The site on S-adenosylhomocysteine hydrolase considered here poses a mixed chemical problem. Aromatic and aliphatic side chains lie among lysines, arginine and carboxylates, so an antibody must cover nonpolar surface while accommodating charges of both signs.

Target sequence: MAAKSLKGKVKYWNNRSKCSVFTPKDFLDLSGRDQVGRALRQLVLAGELIKFGRGLYAKEKRSKLTGKIIPVKPIPELAKEALTEKLKVTVVPTIETEAYNAGESTQVPTGRVIAVKARVSRKMAFDGKSIRYRYVGTNDKPAN

Starting antibody Fv: VH: QVQLQESGPGLVKPSQTLSLTCSFSGFPLDYSHVRVGWIRQPSGKGLEWLAYIFYNDDKDYNPSLKSRLTISKDTSKNQVSLKITSVTAADTAVYFCARFEPIGAKYWGQGTLVTVSS VL: DIQMTQSTSSLSASVGDRVTITCRASQRNDDPVAWYQQKPGKAVKLLIYYNDNLESGVPSRFSGSGSGTDYTLTISSLQQEDFATYFCQQNSLNTSTFGQGTKLEIK

A model of the two together, with the target as the first chain:
Amino acid sequence: MAAKSLKGKVKYWNNRSKCSVFTPKDFLDLSGRDQVGRALRQLVLAGELIKFGRGLYAKEKRSKLTGKIIPVKPIPELAKEALTEKLKVTVVPTIETEAYNAGESTQVPTGRVIAVKARVSRKMAFDGKSIRYRYVGTNDKPAN
Amino acid sequence: QVQLQESGPGLVKPSQTLSLTCSFSGFPLDYSHVRVGWIRQPSGKGLEWLAYIFYNDDKDYNPSLKSRLTISKDTSKNQVSLKITSVTAADTAVYFCARFEPIGAKYWGQGTLVTVSS
Amino acid sequence: DIQMTQSTSSLSASVGDRVTITCRASQRNDDPVAWYQQKPGKAVKLLIYYNDNLESGVPSRFSGSGSGTDYTLTISSLQQEDFATYFCQQNSLNTSTFGQGTKLEIK
């Protein structure tokens, strides 16, 4: 049976979406921003979504190790999706990542530093793990 | 304001590839649940959904036609394209593009007739 | 896959009549159902979404109902401008299934 409540509709569409990251903007065809925001927060309180930043929500899963509700993807992957798809910030590979992918380095890069072409103040974190940004400038080439 | 418009070849010979373009304006493809879809309607018959394309380039196809369909987009031109390979007379229809949202398809193009004939 | 069937392809009625158009899912449907109006030379128009919600700008004489397998569109007092073909749609995020349409003819 199709959902009747706004919270139920938001849950239905989130669960069927191929995206892992959601914002209130994604649901403005269903209701106004304040009502959508409340529905998203209620889903977080119910353990049916994860909040990882201001206005940033993600699909959840149950950890096989702890049984706790955790994000469906690691925070760096969610942050890249949020930056590119929702915040419209260009993400580029770090110099460390490009060296590793090219076989020029055996050091596995950390995923929690994200190189961006616009300044970002949005804090993204979950369970004590947070994202740091490296600004590479609007007119600069991506970190290679 | 949201607008969509289809363009197509009008006439296509059997076994050829049918190519269609949907030009759209007035909306971004940046919402998780918004997609551009292709729908066709043979004369006197119902509507048949063909494919969806999402802003992140995810795609869904009608399973009965999937082997013959390719949907793609060019974000810089605000265009979505559909190709149908190995066409037959059964592919003769009016072809629509539409913007689909959780509430449904509020915005449709006017449709373009494609006839498959020798 | 769920098929949506509109068993009546054509229906005749007079201005002022109450008209009911039906749509049946081939199995229990948990996805939202929408209703559309199609007139020659006009863009397809969304009337009803989520089974029974009236789209903005659609006259209140239109209503939707149903769940599970049986869905209806009702026009409470038919007007001359309501001459059109009506389609139901199962509106899933990743798929969509339309009925074949019901042409409403005014006597």

All structures and changes in binding described here are computed, and none is measured. Numbering is sequential along each chain. Antibody residues are marked heavy or light, and unmarked residues belong to the target. Each round makes a substitution in the incumbent, the best design so far.

## Round 1: light D31R

Light D31R reverses the charge of a CDR-L1 aspartate that hydrogen bonds to target Y12 and forms a salt bridge with R16. The variant is predicted to bind far less strongly than the incumbent and is dropped. No reliable pose emerges, but arginine probably replaces attraction to R16 with repulsion.

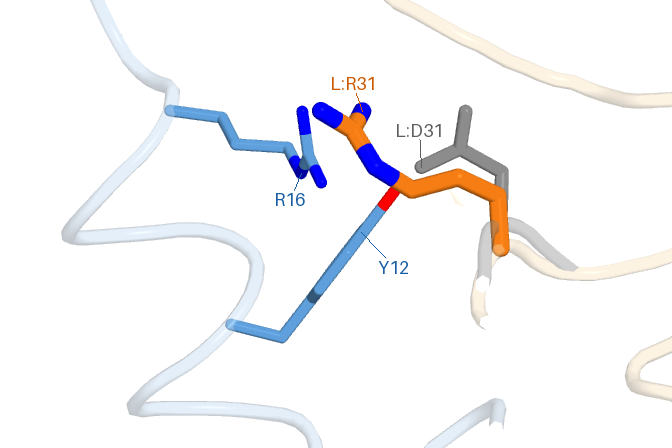
Light D31R is overlaid on the incumbent's pose, with the old side chain gray, the new one orange and target Y12 and R16 blue. Here and below, any dashes link polar atoms that lie close in one sampled model; the text follows the consensus of the predictions, so the two can differ.

## Round 2: heavy R35Y

Heavy R35Y replaces a CDR-H1 arginine that only grazes target W13. Binding is expected to be severely compromised, and the arginine stays. The variant cannot be placed with confidence, and so slight an original contact does not explain the loss.

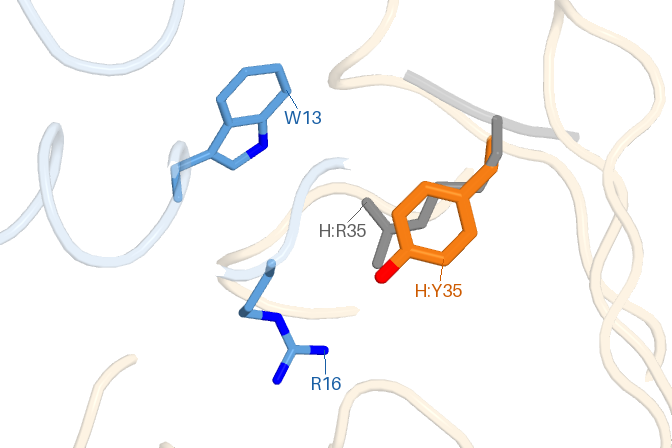
Heavy R35Y is shown beside target W13 and R16.

## Round 3: heavy H33M

Heavy H33M changes a CDR-H1 histidine that lies against target W13, F22 and F27 and hydrogen bonds to the W13 backbone. The prediction is that this strengthens binding, and the variant becomes the incumbent. Methionine gives up the hydrogen bond, keeps the aromatic contacts and adds S17. A flexible nonpolar chain probably suits this aromatic cluster better than a polar imidazole does.

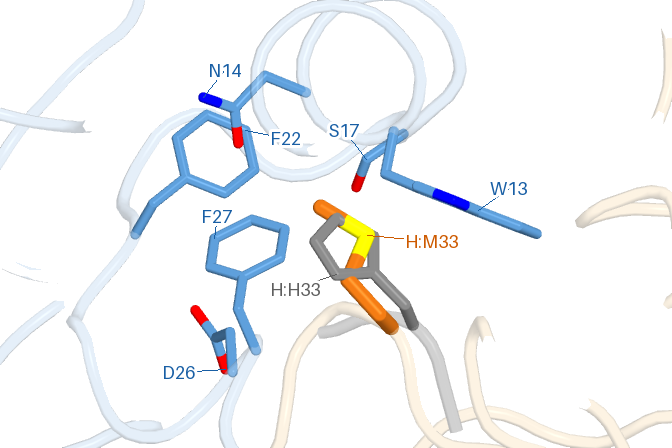
Heavy H33M is shown among target W13, S17, F22 and F27.

## Round 4: heavy S32H

Heavy S32H enlarges a CDR-H1 serine that touches target C19 and F22 and hydrogen bonds to D26, K86 and the V21 backbone. The computed outcome is a decline in binding, so serine is retained. Histidine hydrogen bonds to S17 and rests against it and C19, but loses the serine's polar partners. The ring may be too large to fit among them.

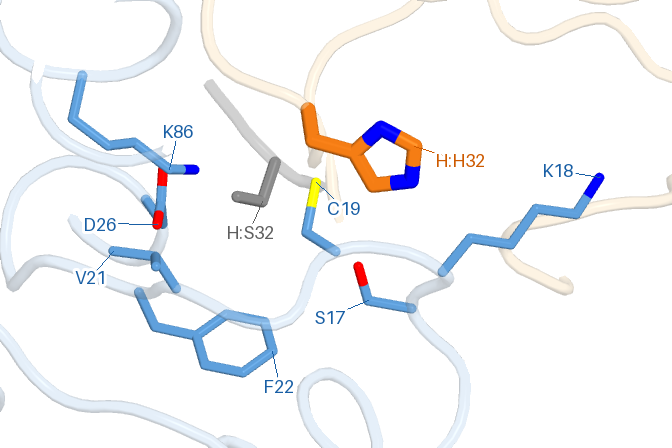
Heavy S32H is shown with target S17, C19, V21, D26 and K86.

## Round 5: light P32D

Light P32D puts a carboxylate in place of a CDR-L1 proline that rests on target Y12. Predicted affinity comes out far behind that of the incumbent, which stands. The new contacts cannot be assigned reliably. Aspartate may both loosen the loop and bring charge to a surface better served by a nonpolar ring.

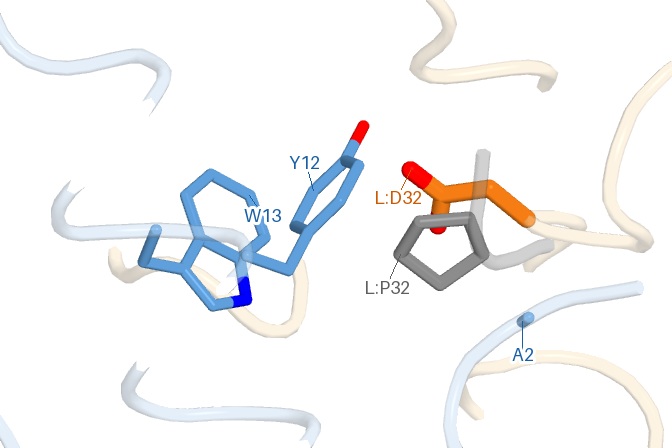
Light P32D is overlaid on the incumbent's pose near target A2, Y12 and W13.

## Round 6: heavy S32I

Heavy S32I removes the hydroxyl from the serine that hydrogen bonds to target V21, D26 and K86. In the model, the variant seems to bind far more weakly than the incumbent, and it is discarded. No dependable pose results. Taken with the histidine variant, this suggests that the position has little room for bulk, whether polar or nonpolar.

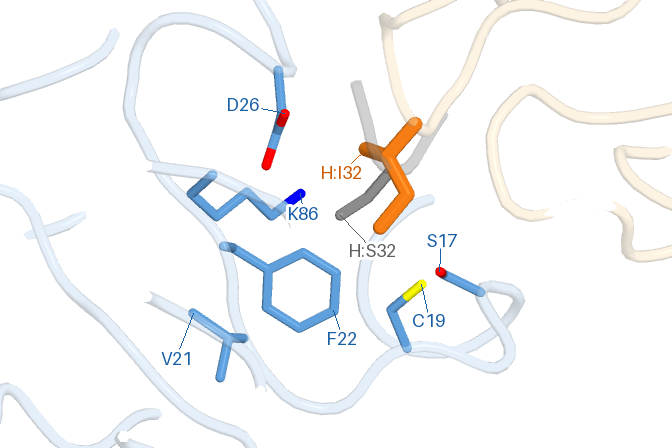
Heavy S32I is shown with target C19, V21, F22, D26 and K86.

## Round 7: heavy Y55F

Heavy Y55F takes the hydroxyl from a CDR-H2 tyrosine that, in the incumbent, lies against target E85. Binding is expected to be essentially unaffected, and tyrosine stays. Phenylalanine keeps the E85 contact and also touches C19, which suggests that the ring matters more than its hydroxyl.

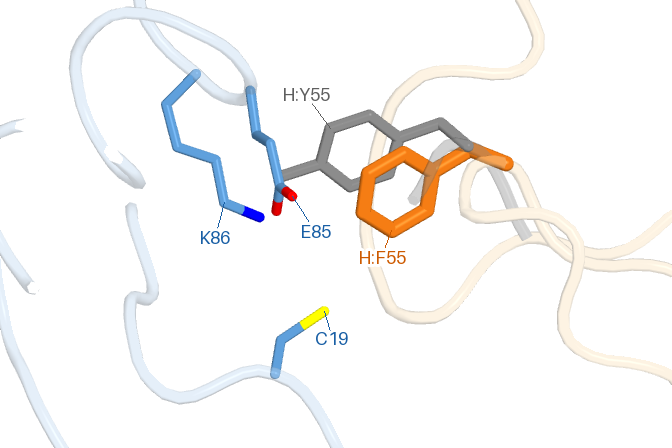
Heavy Y55F is shown beside target C19, E85 and K86.

## Round 8: heavy E101S

Heavy E101S shortens and neutralizes a CDR-H3 glutamate that sits against the like charge of target D29. The substitution is predicted to strengthen binding and is carried forward. Serine hydrogen bonds to D29, and heavy R99 gains a salt bridge with the same residue, although heavy S32 loses contact with V21, F22 and K86. Removing the repulsion probably lets D29 pair with the arginine.

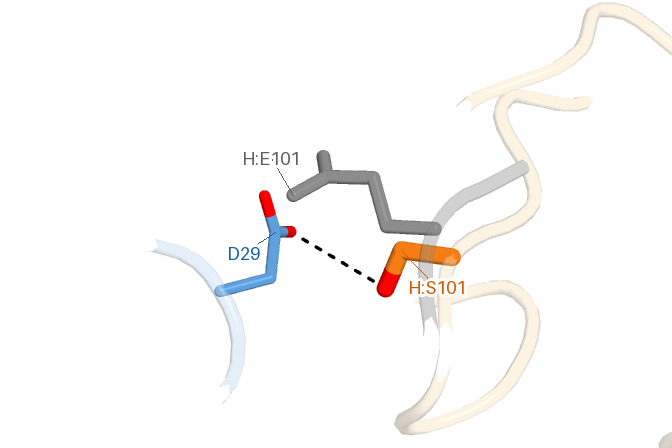
Heavy E101S is shown facing target D29.

## Round 9: light N91I

Light N91I replaces a CDR-L3 asparagine in marginal contact with target W13. The modelled result is weaker binding, and the incumbent is unchanged. Isoleucine also only brushes W13, so the contacts do not account for the difference.

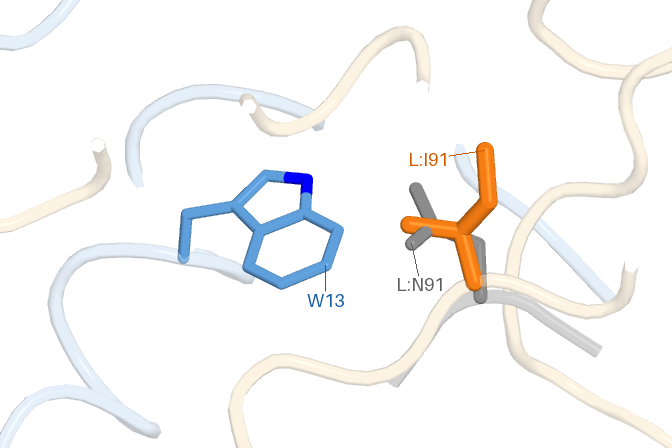
Light N91I is shown near target W13.

## Round 10: heavy Y31T

Heavy Y31T exchanges a CDR-H1 tyrosine that leans on target K25 for a smaller polar residue. Its predicted affinity comes out ahead, making this variant the incumbent. Threonine touches both K25 and D26. Heavy S32 regains its hydrogen bond to K86 but loses its side-chain bond to D26, and heavy S101 loses its bond to D29. The smaller residue may help the loop settle against the target helix, though these mixed changes leave the cause uncertain.

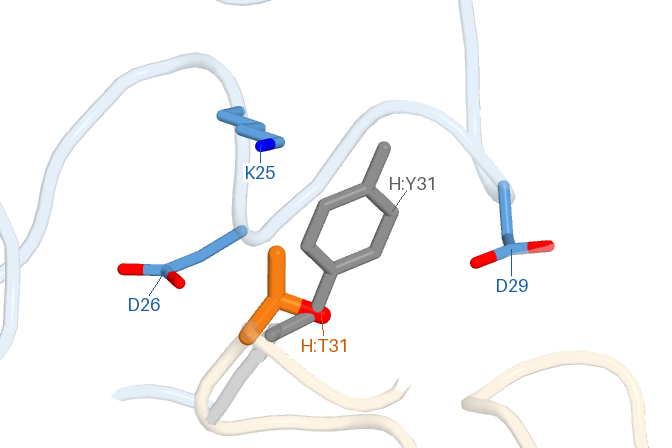
Heavy Y31T is shown with target K25, D26 and D29.

## Round 11: heavy M33F

Heavy M33F introduces an aromatic ring where methionine contacts target W13, S17, F22, D26 and F27. The variant is predicted to bind about as strongly as the incumbent, so methionine remains. Phenylalanine meets the same residues, suggesting that nonpolar character counts for more here than exact shape.

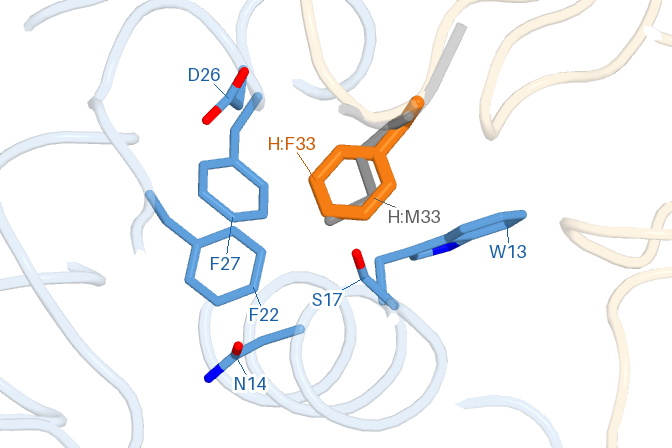
Heavy M33F is shown among target W13, S17, F22, D26 and F27.

## Round 12: heavy S101V

Heavy S101V places a branched nonpolar side chain where serine touches target D29. Binding is expected to suffer, and serine is kept. Valine still contacts D29, so the contacts alone say little. A plausible reason is that its methyl groups screen the carboxylate from water without offering a polar partner.

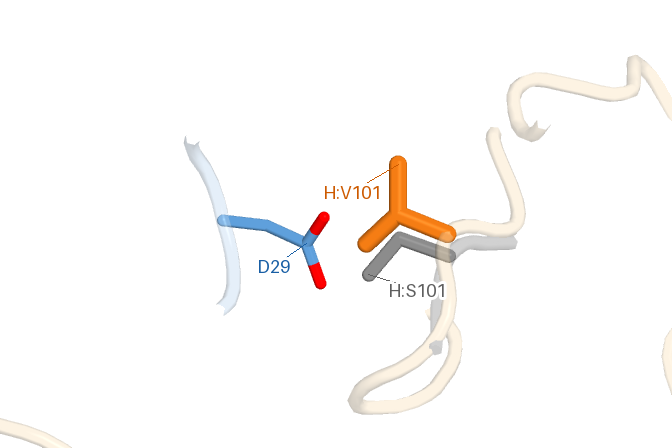
Heavy S101V is shown facing target D29.

## Round 13: heavy M33H

Heavy M33H restores the starting histidine where methionine meets target S17, D26 and the aromatic cluster. The prediction is that this weakens binding, and it is not adopted. Histidine keeps W13, F22, D26 and F27 but loses S17, and its earlier bond to the W13 backbone does not return. As in round 3, the cluster appears to prefer a nonpolar partner.

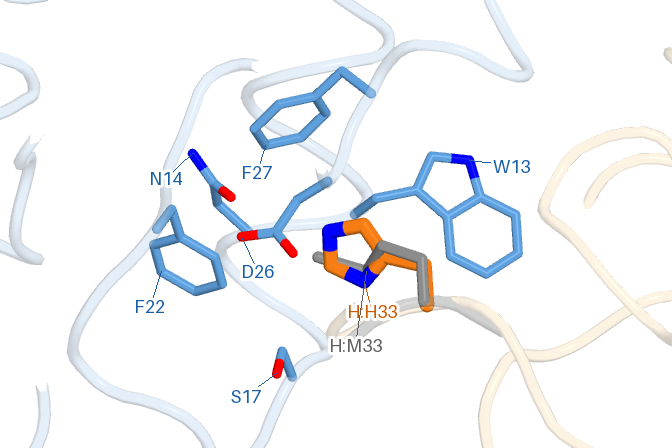
Heavy M33H is shown among target W13, S17, F22, D26 and F27.

## Round 14: heavy Y55D

Heavy Y55D substitutes a short acid for the tyrosine that now lies on target E85 and hydrogen bonds to K86. The computed outcome is a decline in binding, leaving the incumbent in place. Aspartate forms a salt bridge with K88 but gives up E85 and K86. Since phenylalanine is tolerated, the likely cost is the missing ring, perhaps compounded by negative charge near E85.

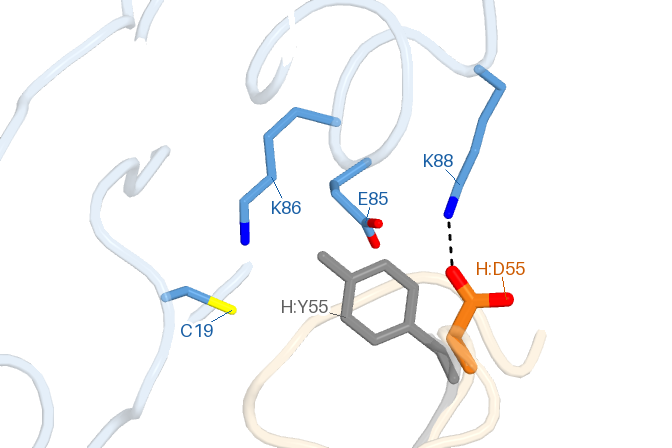
Heavy Y55D is shown with target C19, E85, K86 and K88.

## The resulting design and the site's preferences

The best design overall is heavy Y31T + H33M + E101S. It is predicted to bind far better than the starting Fv, and its interface is modelled with confidence.

Final sequence: VH: QVQLQESGPGLVKPSQTLSLTCSFSGFPLDTSMVRVGWIRQPSGKGLEWLAYIFYNDDKDYNPSLKSRLTISKDTSKNQVSLKITSVTAADTAVYFCARFSPIGAKYWGQGTLVTVSS VL: DIQMTQSTSSLSASVGDRVTITCRASQRNDDPVAWYQQKPGKAVKLLIYYNDNLESGVPSRFSGSGSGTDYTLTISSLQQEDFATYFCQQNSLNTSTFGQGTKLEIK

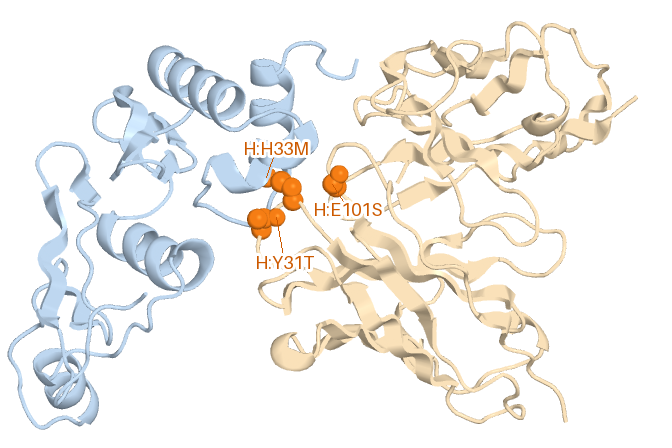
The whole complex is shown with the target pale blue, the antibody pale orange and the side chains of heavy Y31T + H33M + E101S as orange spheres.

The predictions favor nonpolar cover for target W13 and its neighbors. Methionine or phenylalanine at heavy 33 meets W13, F22 and F27, while heavy P102 and light P32, Y50 and L93 also gather around W13. An aromatic ring at heavy 55, with or without a hydroxyl, suits the surface at E85.

Around this core, they favor small polar residues and complementary charges. Threonine at heavy 31 and serine at heavy 32 fit beside target D26, and serine at heavy 101 sits beside D29. Heavy R99 pairs with D29, heavy D30 with K25 and light D31 with R16.

They disfavor like charges facing R16 or D29, bulk at heavy 32, histidine at heavy 33, valine at heavy 101, and aspartate in place of the rings at light 32 or heavy 55. Heavy R35 and light N91 are also best retained on this evidence, since scant contact with the target does not make a residue safe to replace.